# Replacements in a nanobody against an Alteromonadales DUF413 protein

The starting design is a 120-residue nanobody (VHH), modelled against one face of a DUF413 domain-containing protein from Alteromonadales. All structures and outcomes here are computational predictions, untested by experiment.

Target sequence: MPLVHGFIFENKFYDDTHFPHGFGKTGDFTIAEAEILTDIGRRLHMLEQEVCTPTNEVEKQFSQMCKEQSEGQTRIELLWQKYRRLTVYKPFHNLNGGRAA

Starting nanobody: QVQLQESGGGLVQAGGSLRLSCAASGRSIDDFEVAWFRQTPGKEREFVAAIEVRIGRTLYADSVKGRLTISRGNAKNTVSLQMNVLKPDDTAVYYCAAIEDDDDSYETYWGQGTQVTVSS

Backbone model:
């Protein structure tokens, strides 16, 4: 079971609406944070939307945070909450990996 | 808190070179990723380059790759942007920014900017 930061790897994650040049080119995220979002953001989104089942304790804790709307406790949880706060007023219609909008 | 001051801007002929410097005070620049952005009047701020200062890993905008180089500066607590083969389109105010890898920090720290003007 290939894991990236404790999460199942899916396809790369992009948000061409809010970050058309990638997450690392706006001043909001470091290169390291941008890589994490790109690598696991699709899985994080799927867990938040409840379209997949958590498979380990790391994913279960993340999913519980989303359900309870509680403050994140891990670096990944806090990073996802930061991403959501930066995009909260806009729908997630470009989150499925498209680069050209 | 960190304060940033850019220097090294000025007027240069097309094809020339400039070296910009971003000096940090208050905290070690090693605690940050440092990025350069540029802006022309009436346009959005454009990403230029970034460096994870402690590690030395870099990222460049496609428009500047091969001509501009970001690195740790020669002076203590600085980051440099070496700018070669300058074009009139490179004319802009250049800002450095310090970014922490930490979710409880929503702040990016910005310098005041330095003007680069490239004449034909």
């Amino acid at each position: 079971m290939p894991l990236v930061h404790g999460f199942i790897f899916e396809n790369k994650f992009y948000d061409d609406t809010h970050f058309p040049h990638g997450f690392g080119k706006t001043g909001d995220f470091t290169i390291a944070e941008a890589e994490i979002l790109t690598d696991i953001g699709r899985r994080l989104h799927m867990l938040e939307q409840e379209v997949c089942t958590p498979t380990n304790e790391v994913e279960k804790q993340f999913s519980q945070m989303c359900k309870e709307q509680s403050e994140g406790q891990t670096r990944i949880e806090l990073l996802w909450q930061k991403y959501r706060r930066l995009t909260v007023y806009k729908p997630f219609h470009n989150l499925n990996g498209g680069r050209a909008a | 808190q960190v304060q940033l001051q850019e220097s090294g801007g000025g007027l240069v002929q097309a094809g020339g070179s400039l070296r910009l410097s971003c000096a940090a005070s208050g905290r070690s620049i090693d605690d940050f990723e440092v990025a350069w952005f540029r802006q022309t009047p009436g346009k959005e701020r454009e990403f230029v380059a970034a460096i994870e200062v402690r590690i030395g890993r870099t990222l460049y905008a496609d428009s500047v790759k091969g001509r501009l180089t970001i690195s740790r500066g020669n002076a203590k607590n600085t980051v440099s942007l070496q700018m070669n083969v300058l074009k009139p389109d490179d004319t802009a105010v250049y800002y450095c920014a310090a970014i922490e890898d930490d979710d409880d920090s929503y702040e990016t720290y910005w310098g005041q900017g330095t003007q680069v003007t490239v004449s034909s």

Residues are numbered sequentially along each chain, not by an antibody scheme. The binder's framework residues F37 and F47 lie against a target loop around K25. Binder E33 in CDR1, together with E52, R57 and L59 in CDR2, surrounds target I31 at the start of a helix. CDR3 runs from the loop's G27 and T30 across to target R75, L78, K82 and R85. Salt bridges join binder R57 to target E35 and binder D101 to target R75.

Each candidate makes one replacement in the baseline, the best design up to that point, and is compared with it.

## E52L

Binder E52, in CDR2, rests against target I31. With E52L, the binder is expected to bind far less tightly, and the starting design remains the baseline.

The candidate has no reliable placement on the target, so its contacts cannot be read. Leucine looks like a natural partner for isoleucine, but this partly exposed position may need glutamate's polar tip or its unbranched stem.

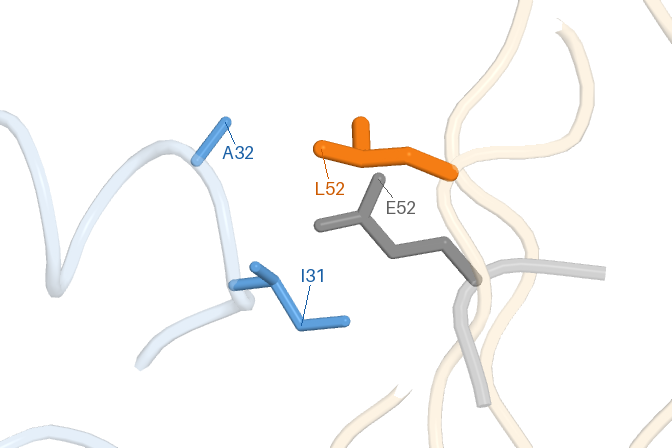
E52L beside target I31 and A32, with the old side chain in gray, the new one in orange and the target's residues in blue. Here and below, any dashes link polar atoms that lie close in one sampled model; the text follows the consensus of the predictions, so the two can differ.

## E33M

Binder E33, in CDR1, touches target T30 and I31 and hydrogen-bonds to the I31 backbone. With E33M in place, the binder falls far short of the baseline in the predictions, and the replacement is dropped.

No dependable pose emerges. Backbone NH groups at the start of a helix often lack partners, and a carboxylate suits them well. Methionine probably cannot supply that hydrogen bond.

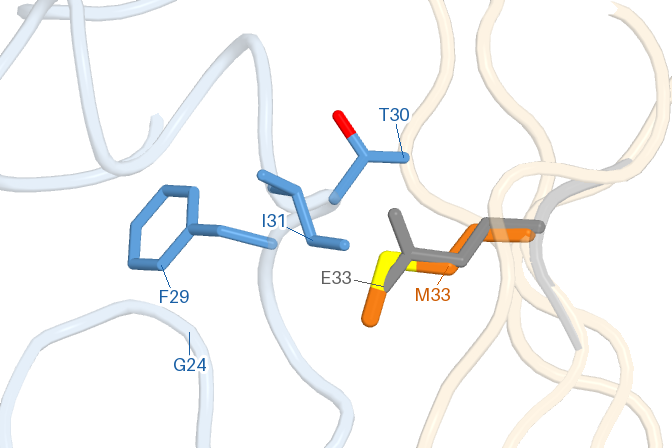
E33M laid onto the earlier design's pose, near target G24, F29, T30 and I31.

## L59K

Binder L59, in CDR2, lies against target K25 and I31. L59K seems to diminish predicted affinity sharply, so leucine stays.

The modelled complex becomes uncertain. Lysine gives up a compact hydrophobic surface and would bring a positive charge close to target K25, and either could be costly.

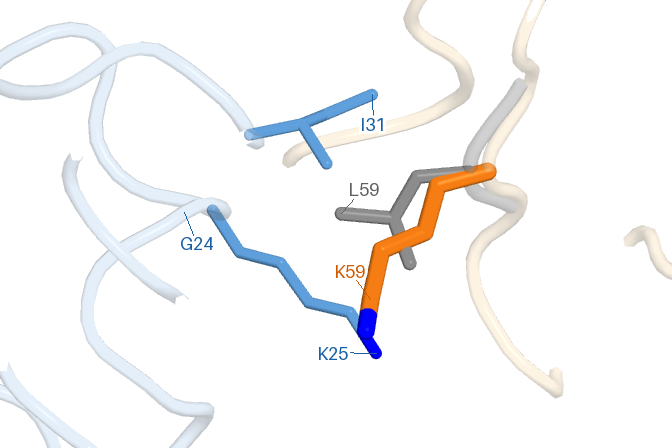
L59K laid onto the earlier design's pose, near target G24, K25 and I31.

## E100Y

Binder E100, in CDR3, only grazes target T30 and E33. With E100Y, the binder is expected to bind about as tightly as before, and the baseline is unchanged.

The tyrosine finds no consistent partner on the target, but the pose shifts. Binder F47 gains target G27, A50 gains target I31, and D62 forms a salt bridge with target K25. Meanwhile, binder F37 loses target K25 and T26, and I99 loses target G27. These gains and losses may roughly cancel.

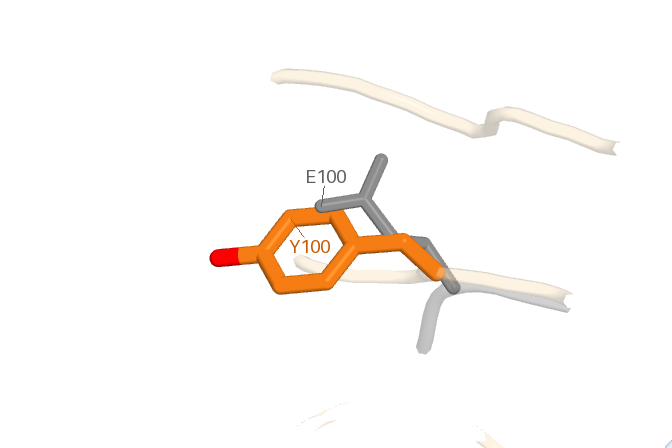
E100Y with the old binder laid onto the new pose, where no target residue is close enough to be drawn.

## E33D

Binder E33, which touches target T30 and I31 and bonds to the I31 backbone, is shortened by one carbon. With E33D in place, the binder is predicted to outperform the baseline, and this candidate takes over that role.

Aspartate keeps the hydrogen bond and the T30 contact, though it no longer leans on I31. Binder A50 now meets target I31, while binder E52 loses that residue and binder D103 loses target L78. The shorter acid probably makes the same bond with less flexibility and lets the surfaces settle together differently.

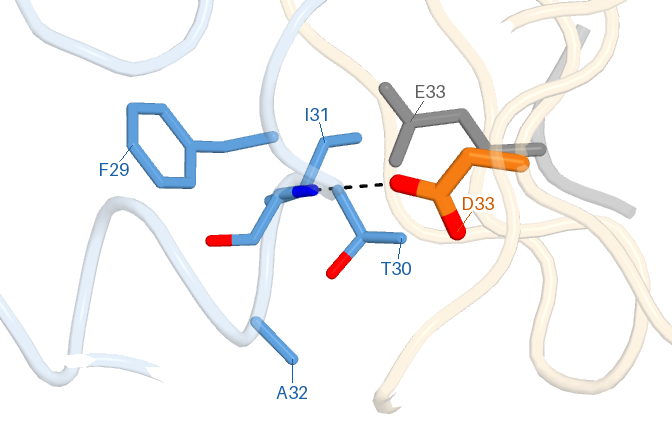
E33D beside target F29, T30, I31 and A32.

## Y106F

Binder Y106, in CDR3, sits against target K82 and R85. Y106F seems to leave predicted affinity intact, and it is not carried forward.

Phenylalanine keeps both contacts and also reaches target L86. The hydroxyl appears dispensable, and the added hydrophobic contact brings no clear benefit.

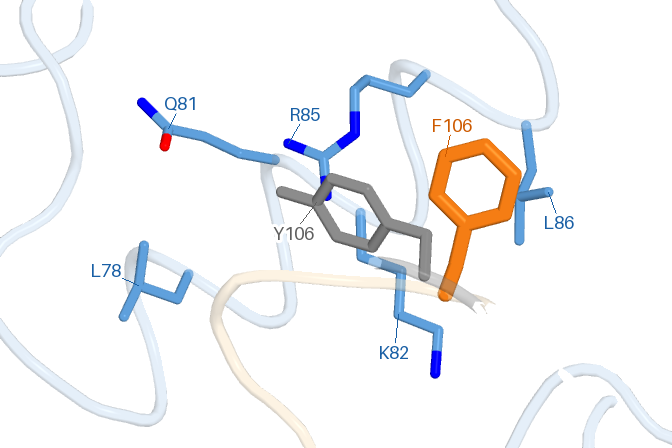
Y106F among target L78, Q81, K82, R85 and L86.

## I99L

Binder I99, in CDR3, fits against G27, F29 and T30 of the target loop. With I99L, the binder is expected to bind about as tightly, so the baseline keeps isoleucine.

Leucine holds on to G27 and F29 but loses T30. An aliphatic side chain of the same size apparently serves here, even with its branch in another place.

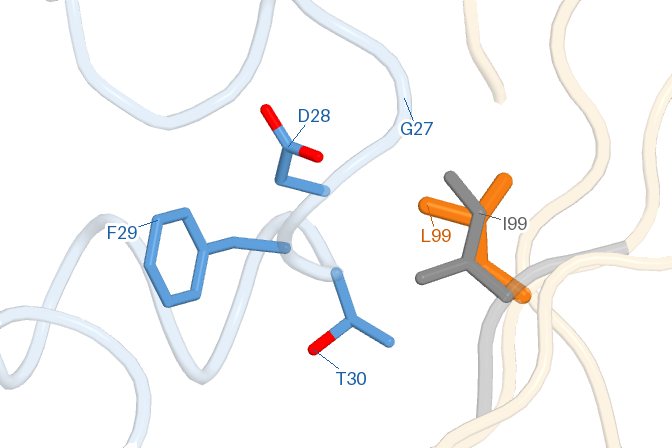
I99L beside target G27, D28, F29 and T30.

## L59F

In the current baseline, binder L59 contacts target G24, K25 and I31. With L59F in place, the binder is predicted to underperform the baseline by a wide margin, and the candidate is set aside.

Its position on the target is poorly defined. Since both lysine and a hydrophobic ring fare badly, the site probably depends on leucine's size and shape as well as its nonpolar character.

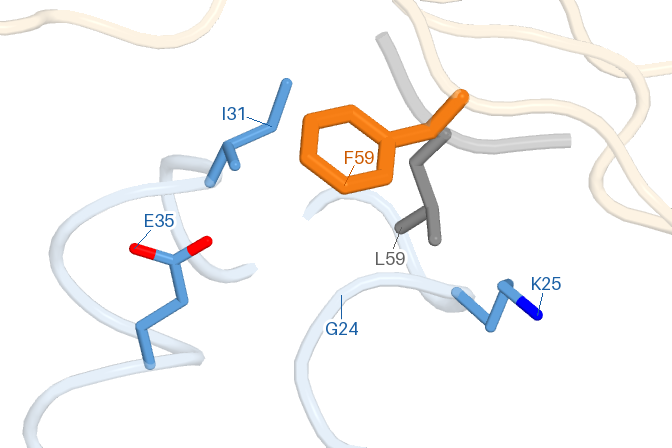
L59F near target G24, K25, I31 and E35.

## I99R

Binder I99, against target G27, F29 and T30, becomes a long, positively charged residue. I99R seems to diminish computed affinity greatly and is not kept.

No trustworthy pose is found. Although target D28 offers a negative charge nearby, arginine is likely too long and too polar for a space that accepts isoleucine or leucine.

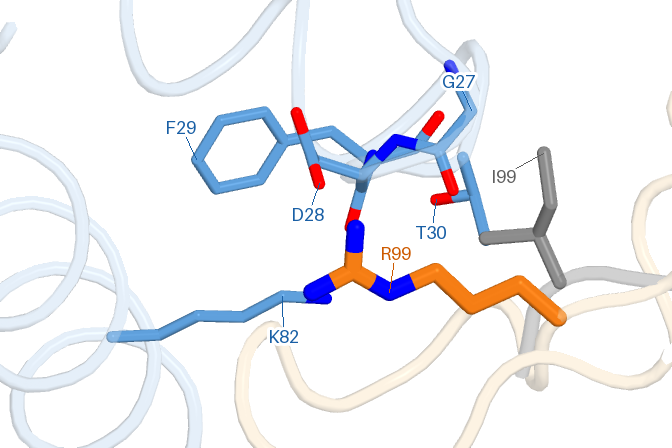
I99R laid onto the earlier design's pose, near target G27, D28, F29, T30 and K82.

## A50G

Binder A50, in CDR2, touches target I31 with its methyl group. With A50G, the binder is expected to bind much less tightly, and alanine is retained.

The candidate does not settle into a credible complex. Removing the methyl may leave a gap beside target I31, and glycine may also loosen the binder strand that supports CDR2.

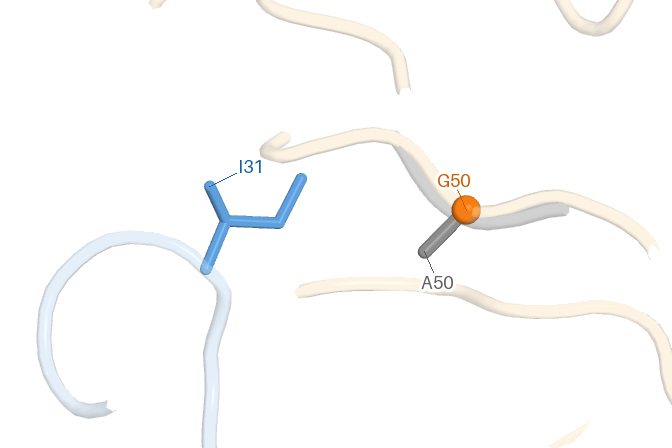
A50G laid onto the earlier design's pose, next to target I31.

## D102F

Binder D102, in CDR3, makes only marginal contact with target E33 and R75. With D102F in place, the binder roughly matches the baseline in the predictions, and the replacement is not adopted.

The ring lies against target E33, I36, R75 and L79, and the residue's backbone hydrogen-bonds to target E33. Next door, binder D101 loses its salt bridge with target R75, but also its unfavorable closeness to target E33. The new contacts may do little more than pay for the lost bridge.

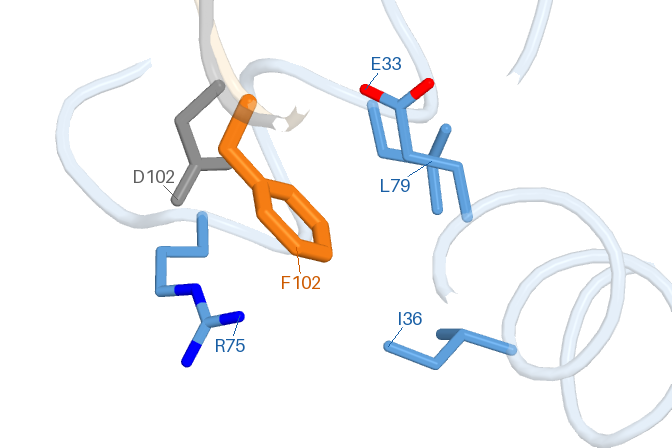
D102F among target E33, I36, R75 and L79.

## I99W

Binder I99, which meets target G27, F29 and T30, is exchanged for the largest aromatic residue. I99W seems to cut predicted affinity severely, so the baseline stands.

The binding arrangement is left unresolved. Tryptophan is hydrophobic, but it is probably too bulky to fit where the target loop comes so close to the binder.

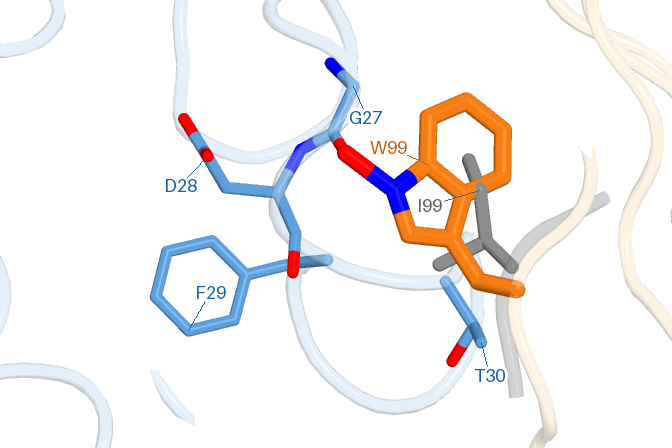
I99W near target G27, D28, F29 and T30.

## D33Y

Binder D33 touches target T30 and hydrogen-bonds to the backbone of target I31. With D33Y, the binder is expected to bind far less tightly, and aspartate stays.

As with methionine here, there is no convincing pose. Tyrosine can form hydrogen bonds, but its hydroxyl sits beyond a large ring and is unlikely to land where the small carboxylate does.

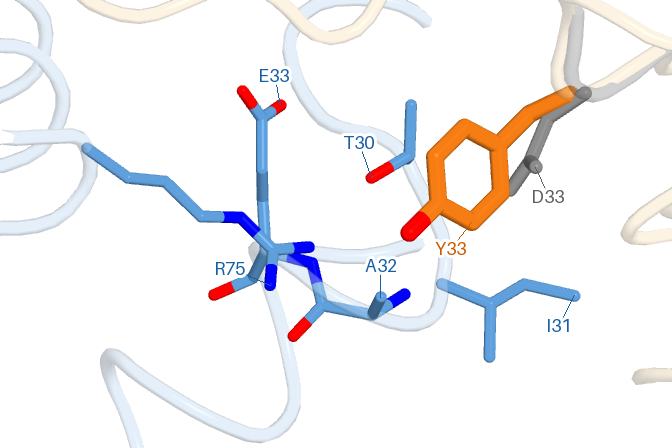
D33Y laid onto the earlier design's pose, near target T30, I31, A32, E33 and R75.

## D102T

Binder D102, at the fringe of target E33 and R75, becomes a small, neutral, polar residue. With D102T in place, the binder is predicted to outperform the baseline. The new baseline is E33D/D102T.

Threonine hydrogen-bonds to target E33 through both backbone and side chain, and it touches target L78 and K82. Binder D101 gains a hydrogen bond to target T30. Phenylalanine also removes the negative charge without a net gain, so the benefit probably comes from threonine adding a hydroxyl while sparing the D101 salt bridge.

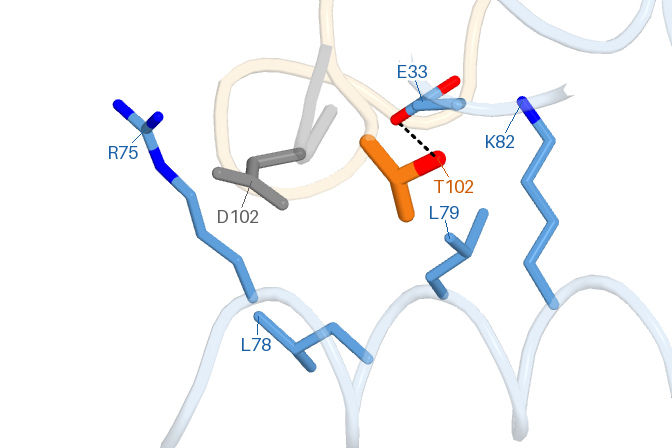
D102T among target E33, R75, L78, L79 and K82.

## E100F

Binder E100 still only brushes target T30 and E33. E100F seems to enhance predicted affinity and is carried forward, making the baseline E33D/E100F/D102T.

Phenylalanine is just as peripheral, and binder Y106 loses target R85, so the contacts do not explain the gain. Tyrosine at this position is neutral in the starting design, but the two rings are tried in different backgrounds and cannot be compared directly.

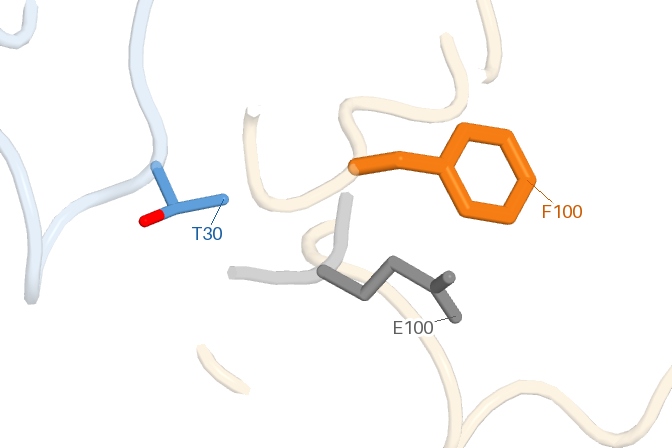
E100F near target T30.

## I99F

Binder I99 continues to contact target G27, F29 and T30. With I99F, the binder is expected to bind much less tightly, and the candidate is discarded.

Phenylalanine keeps only the G27 contact. Taken with leucine, arginine and tryptophan, this suggests a close fit that takes a medium aliphatic side chain and little more.

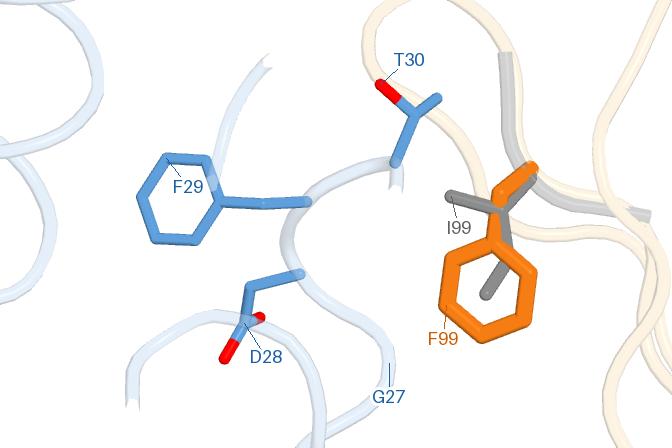
I99F beside target G27, D28, F29 and T30.

## D33E

Binder D33, touching target T30 and bonded to the I31 backbone, reverts to its starting glutamate. With D33E in place, the binder is predicted to trail the baseline by far, so aspartate is kept.

Glutamate preserves the hydrogen bond and leans on target I31 again, but the pose shifts. Binder F47 gains target T26 and G27, and E52 regains target I31. Binder F37 loses target T26, and I99 loses target G27 and F29. The extra carbon likely forces the binder to move in order to keep the bond, pulling I99 away from the loop.

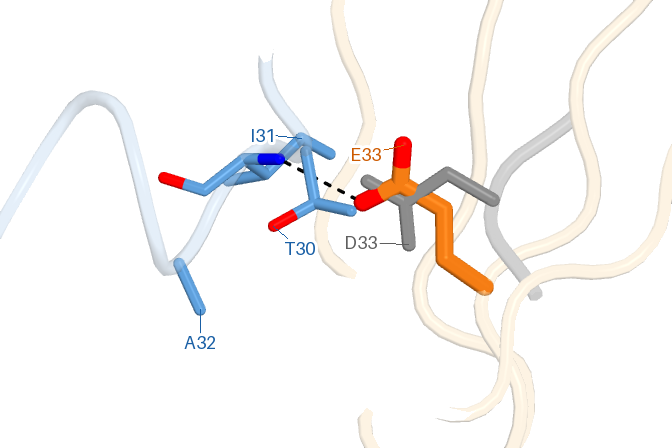
D33E beside target T30, I31 and A32.

## R57Q

Binder R57, in CDR2, lies against target I31 and forms a salt bridge with target E35. R57Q seems to leave computed affinity about the same, and the baseline keeps arginine.

Glutamine retains the I31 contact and hydrogen-bonds to E35, while binder L59 picks up target I31. A neutral hydrogen-bond donor can apparently stand in for the charge here.

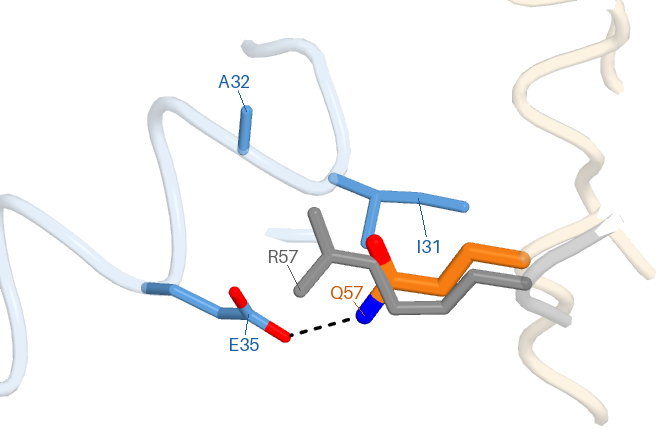
R57Q near target I31, A32 and E35.

## The resulting design

The best design overall is E33D/E100F/D102T. It is predicted to bind far better than the starting nanobody, with a confidently modelled interface.

Final nanobody: QVQLQESGGGLVQAGGSLRLSCAASGRSIDDFDVAWFRQTPGKEREFVAAIEVRIGRTLYADSVKGRLTISRGNAKNTVSLQMNVLKPDDTAVYYCAAIFDTDDSYETYWGQGTQVTVSS

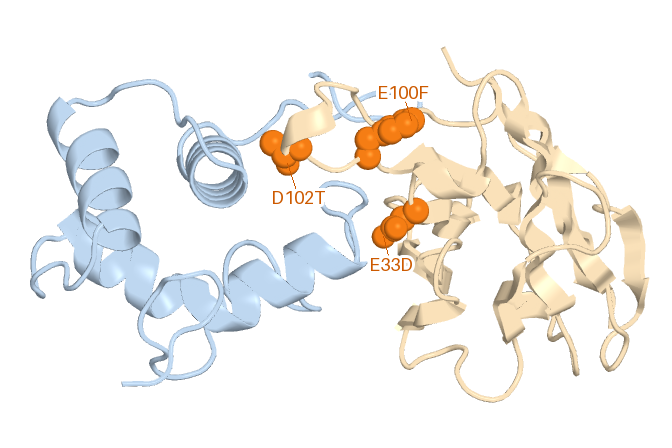
The whole final complex, with the target in pale blue, the binder in pale orange and the side chains that differ from the start as orange spheres.

## What this target wants from a binder

The predictions favor a close fit around the target's G24 to T30 loop and the helix start at I31. Binder position 33 does best with aspartate, a short acid that bonds to the target I31 backbone. Position 99 needs a medium aliphatic residue, isoleucine or leucine, against the loop. A50, E52 and L59 are best left alone, since every replacement tried there is heavily penalized.

Toward the target's helices, the predictions favor threonine at binder position 102, bonding to target E33 and K82, while D101 pairs with target R75. Phenylalanine at 100 helps for reasons the contacts do not reveal. There is more freedom at 57, where arginine or glutamine can engage target E35, and at 106, which takes tyrosine or phenylalanine.

The binder's framework also takes part. F37 and F47 cover the target loop, Y60 hydrogen-bonds to target K25, and R45 and W110 reach target N96 and G98. None of these is varied, so their importance is untested.

The replacements to avoid, as modelled, are longer side chains at binder position 33, aromatic or positively charged ones at 59 and 99, glycine at 50 and leucine at 52. Extra hydrophobic contact alone does not reliably raise predicted affinity, and side chains of the right size with well-placed hydrogen bonds appear to count for more.